The target is small ribosomal subunit protein uS4 from Korarchaeum cryptofilum.

Target sequence: MGDIRKHRKKYERPYKPWDRRVLEETNRLAGYYGLRNKRELWRMSFLAKKYRRIARQLLAAPKSESWKVEPIIKKLQALGILSKDATLDDLLDLSVEQFLERRLQTIVWRKGFAKSPYMARQLITHGHIRVNGRRIRQPSYLVKIEEEDKIECLHPSCLEVEKEVR

Starting minibinder: QLFDDEEIFEMIMRDFERYGLSDEEQFRLMQLFFRKLDEVPDDEEQRQRIYREFMRLYEELLREILREQRERQ

All structures and binding outcomes here are computed predictions, not measurements.

The first design changes the binder's L to I at position 32 and L to W at position 37. L32 has no stable partner, while L37 rests against target F46 and R53. Predicted binding probably deteriorates, so the starting sequence remains the current lead. I32 reaches target Y15 and W37 adds K49 and K50, but binder D38 loses a salt bridge. The bulky tryptophan may disturb its neighbors.

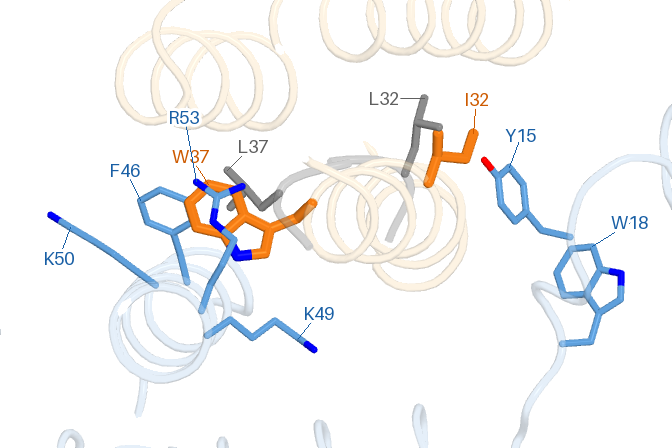
L to W at position 37 and L to I at position 32 near target Y15, F46 and R53, with old side chains gray, new ones orange and target residues blue. Here and below, any dashes link polar atoms that lie close in one sampled model; only those that persist from model to model count as bonds in the text.

Next come E to Y at position 6 and F to I at position 27. E6 touches target F46 and pairs with K50; F27 meets target V22 and L23. With both in place, the binder is predicted to underperform the current lead. I27 adds target W42, but Y6 only grazes F46. Losing the salt bridge is a plausible cost.

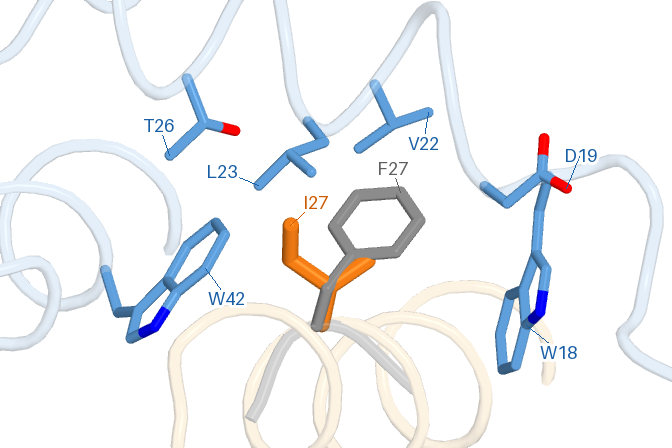
F to I at position 27, beside target V22, L23 and W42.

Q to M at position 31 alters a contact with target W18, and D to G at position 38 removes salt bridges to target K49 and R56. The prediction is no gain, no loss, and neither is kept. The binder shifts, bringing M31 against target D19 and V22. Those salt bridges appear dispensable.

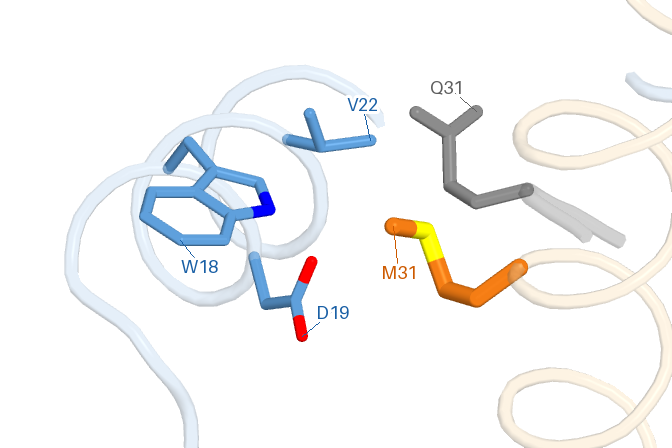
Q to M at position 31, beside target W18, D19 and V22.

F to V at position 27 replaces the ring against target V22 and L23, while D to A at position 38 removes the same salt bridges. Modelled binding improves, making this the current lead. V27 keeps both partners and adds target W18 and W42, and binder Q26 gains a hydrogen bond to that W42. A smaller side chain may let the second helix settle closer, though either mutation could contribute.

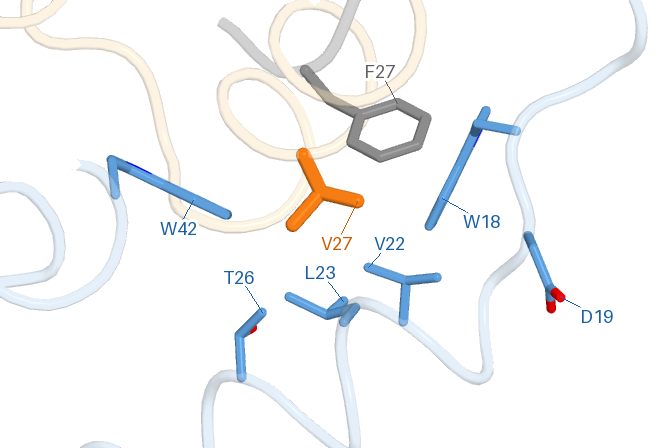
F to V at position 27, among target W18, V22, L23 and W42.

V to A at position 27 trims that hydrophobic contact further, and A to E at position 38 changes a residue that skims target R56. This design is predicted to engage slightly more strongly and becomes the current lead. A27 retains target W18, L23 and W42, and E38 still only skims R56. The contacts do not explain the gain.

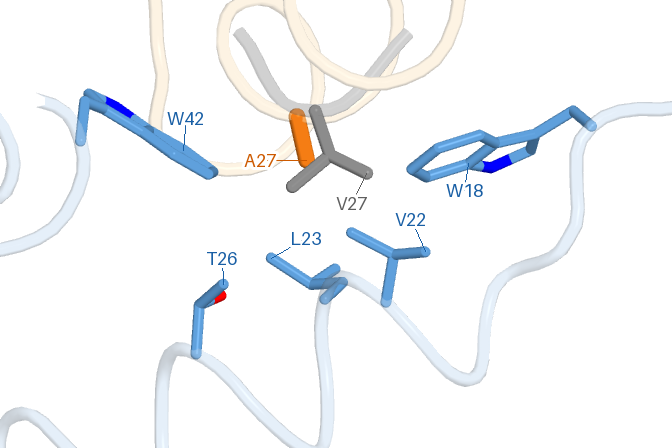
V to A at position 27, among target W18, L23 and W42.

D to P at position 42 changes a loop residue touching target Q57, and R to A at position 49 changes one outside the interface. Expected affinity is on par with the current lead, which stays. P42 preserves the contact, so it does not seem to need an acid.

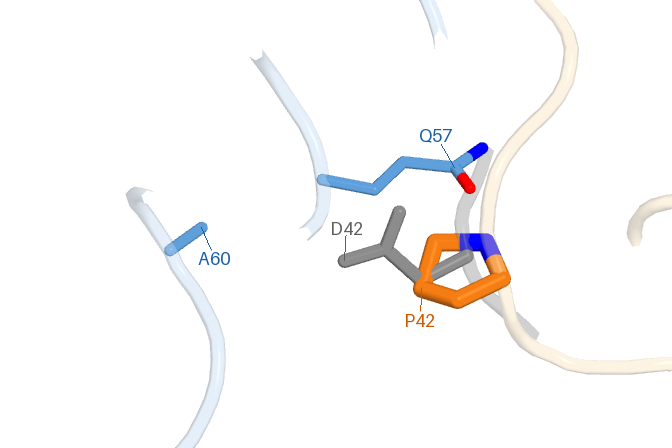
D to P at position 42, near target Q57 and A60.

Another design makes Q to H at position 1, which has no lasting contact, and E to A at position 38, at the fringe of target R56. Predicted binding is essentially unchanged, and neither carries forward. H1 stays free and A38 stays peripheral, suggesting that charge at position 38 matters little.

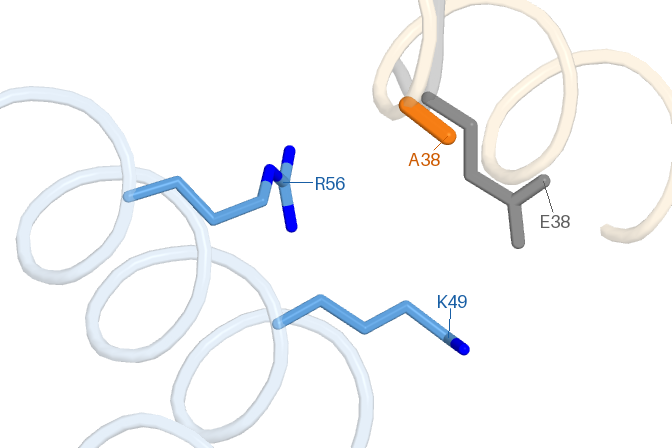
E to A at position 38, near target K49 and R56.

E to Y at position 6 now accompanies F to N at position 34. E6 pairs with target R43 and K50, and F34 nestles among target W42, S45, F46 and K49. With these mutations, modelled binding falls far below the current lead. N34 merely brushes target K49, Y6 forms no salt bridges, and the binder shifts. A small polar amide probably cannot replace the buried ring, although the lost charge may also count.

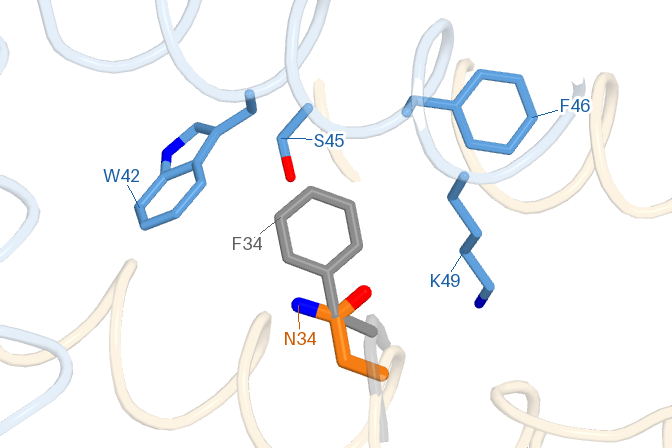
F to N at position 34, among target W42, S45, F46 and K49.

A to V at position 27, facing target W18, L23 and W42, comes with L to M at position 37, facing target F46. The computed result is a draw, so the current lead stands. V27 regains target V22, while M37 leaves F46 and only grazes R53. Both alanine and valine seem to fit at position 27.

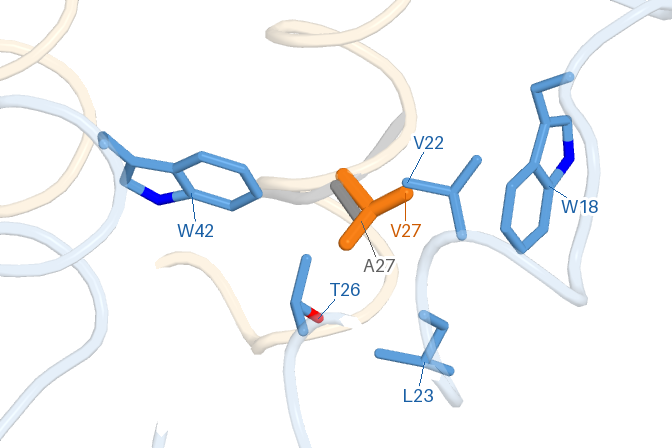
A to V at position 27, among target W18, V22, L23 and W42.

F to V at position 9 shrinks a residue lying against target W42, R43 and F46, and D to W at position 23 replaces the salt bridge partner of target K38. Predicted binding worsens. W23 spreads across the target and hydrogen bonds to its T26 and N27, but V9 keeps only target F46. The new contacts apparently cannot repay the lost ring and charge pair.

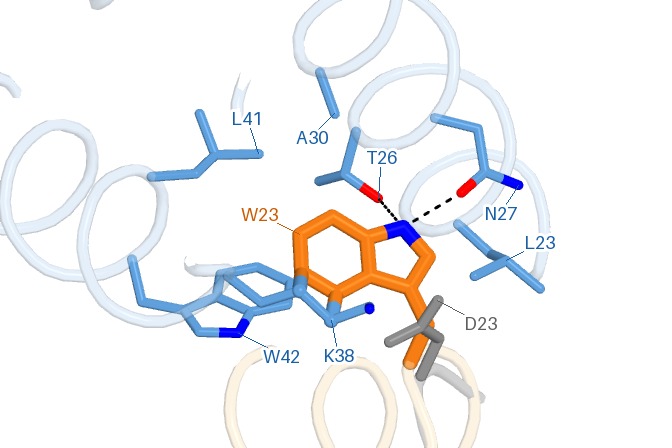
D to W at position 23, near target T26, N27, K38 and W42.

In the first helix, E to D at position 10 shortens an acid paired with target R43, and F to W at position 16 enlarges a ring touching target W42. The design is predicted to engage about as strongly as the current lead and is not kept. D10 holds the salt bridge and W16 adds target K38 and R39, but binder M13 and Q26 lose target W42, perhaps an even trade.

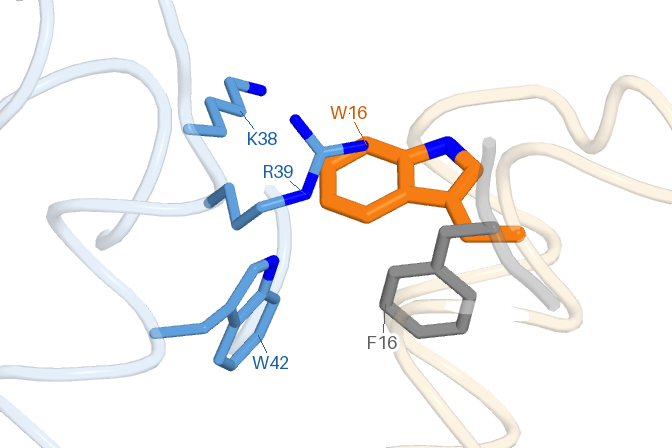
F to W at position 16, beside target K38, R39 and W42.

D to P at position 42, beside target Q57, returns with E to P at position 44, which has no regular partner. Expected affinity rises slightly, and this becomes the current lead. The contacts are unchanged. Prolines may stiffen the loop and the start of the third helix; since P42 brought no gain in its earlier pairing, P44 or the combination may be responsible.

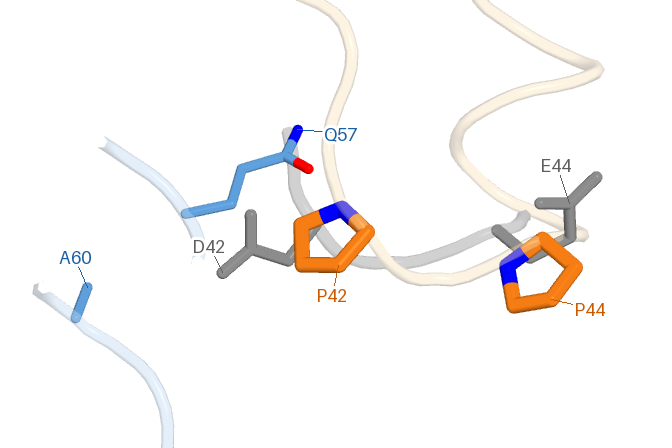
D to P at position 42 and E to P at position 44, with target Q57 and A60.

F to Y at position 34 adds a hydroxyl to the ring among target W42, S45, F46 and K49, while E to R at position 39 reverses a charge outside the interface. Predicted binding deteriorates. Y34 keeps its partners and hydrogen bonds to the backbone of target W42, but binder D5 and E6 lose target K50. The hydroxyl may nudge the binder, or the arginine may suit this positive surface poorly.

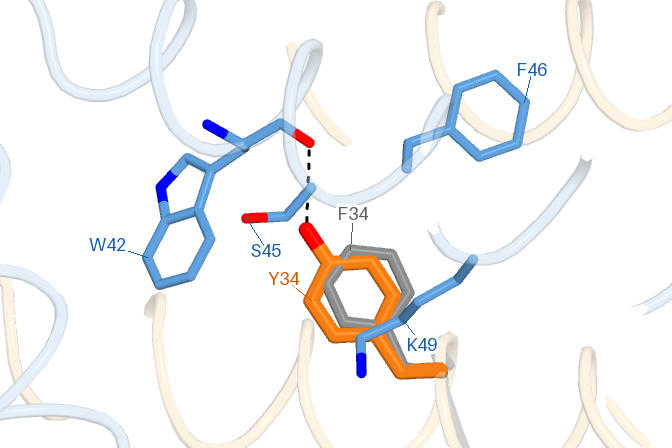
F to Y at position 34, among target W42, S45, F46 and K49.

D to M at position 5 removes an acid paired with target K50 and R53, and D to E at position 23 lengthens the one paired with target K38. With both in place, the binder is expected to trail the current lead. E23 keeps its salt bridge, whereas M5 simply leans on target F46 and R53. The missing charge seems the likelier cause.

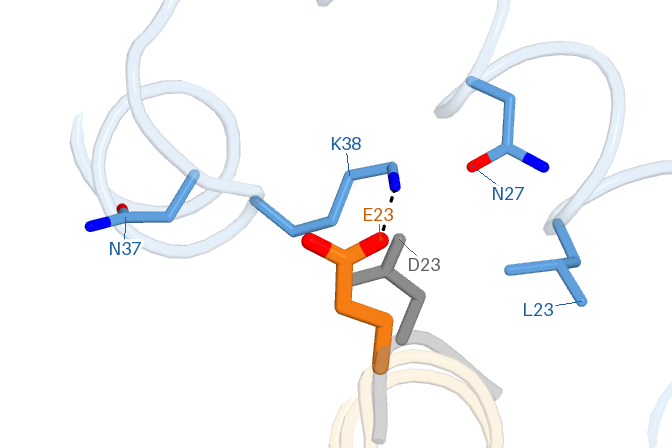
D to E at position 23, near target L23, N27 and K38.

A to L at position 27 enlarges the residue facing target W18, L23 and W42, alongside E to Y at position 60, which lacks a steady partner. Predicted binding is weaker, and the design is dropped. L27 trades target W18 for V22, Y60 brushes target R13, and salt bridges break elsewhere. Leucine may be too large for a close fit.

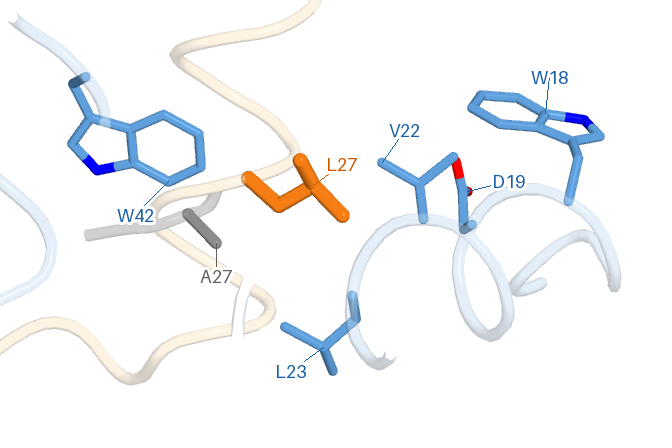
A to L at position 27, among target W18, V22, L23 and W42.

A to F at position 27 restores the original ring at that same patch, together with L to E at position 57, off the interface. Computed affinity shows a large loss. F27 meets target Y15, D19, V22 and L23 but misses W18 and W42, and the first helix loses salt bridges. Bulk is again a suspect, though E57, still without a partner, could unsettle the binder's own fold.

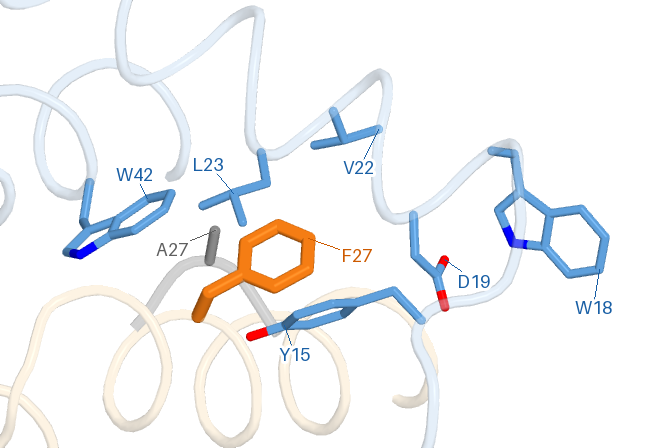
A to F at position 27, near target Y15, W18, V22 and W42.

R to Q at position 35 comes with E to V at position 39. R35 lies against target K16 and hydrogen bonds to the backbone of P17; E39 has no stable contact. Modelled binding worsens. Q35 bonds to the backbone of target K16 instead, V39 stays free, and binder D5 and E6 lose target K50. Both designs that replace E39 fare worse, hinting that its charge helps from a distance.

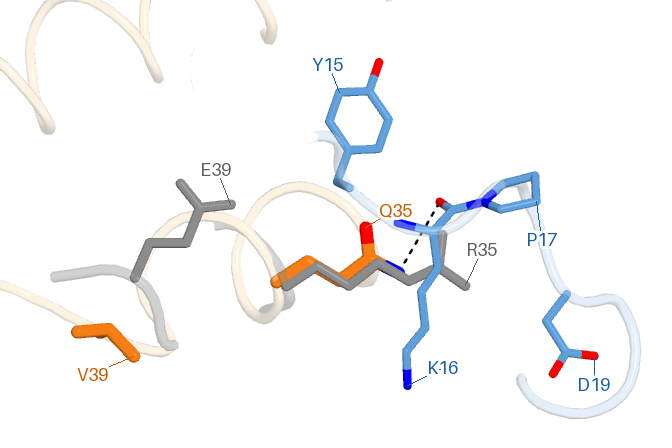
R to Q at position 35 and E to V at position 39, with target Y15, K16 and P17.

R to E at position 35 reverses the charge beside target K16 and P17, and L to M at position 37 alters a contact with target F46. Expected affinity matches the current lead, which stays. E35 still touches target K16 but loses the backbone hydrogen bond, and M37 only skims target R53. Arginine therefore seems optional here.

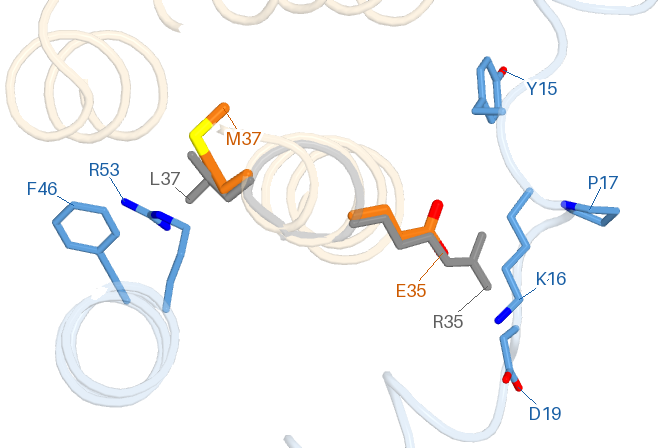
R to E at position 35 and L to M at position 37, with target K16, P17, F46 and R53.

The best design overall carries F to A at position 27, D to E at position 38, D to P at position 42 and E to P at position 44. It is predicted to bind far better than the start, with a confidently modelled interface.

Final sequence: QLFDDEEIFEMIMRDFERYGLSDEEQARLMQLFFRKLEEVPPDPEQRQRIYREFMRLYEELLREILREQRERQ

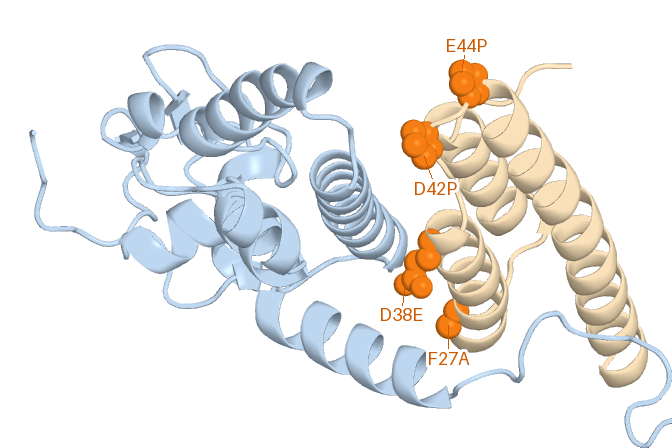
The final complex, with the target pale blue, the binder pale orange and side chains that differ from the start as orange spheres.

The predictions favor a binder that covers target W42 and F46 with hydrophobic side chains, here F9, M13, F16, M30, F33, F34 and L37. Around that center they favor acids: binder D5, E6, E10 and D23 pair with the target's basic K38, R39, R43, K50 and R53. Binder position 27 does best with a small residue, alanine or valine, tucked against target W18, L23 and W42. Position 38 is tolerant, and prolines at 42 and 44 may add a little.

Because the mutations come in pairs, individual effects remain inferences. Still, the predictions argue against bulk at position 27, replacing the phenylalanines at 9 and 34, and removing the acids at 5, 6, 23 or 39, even when the replacement makes new contacts.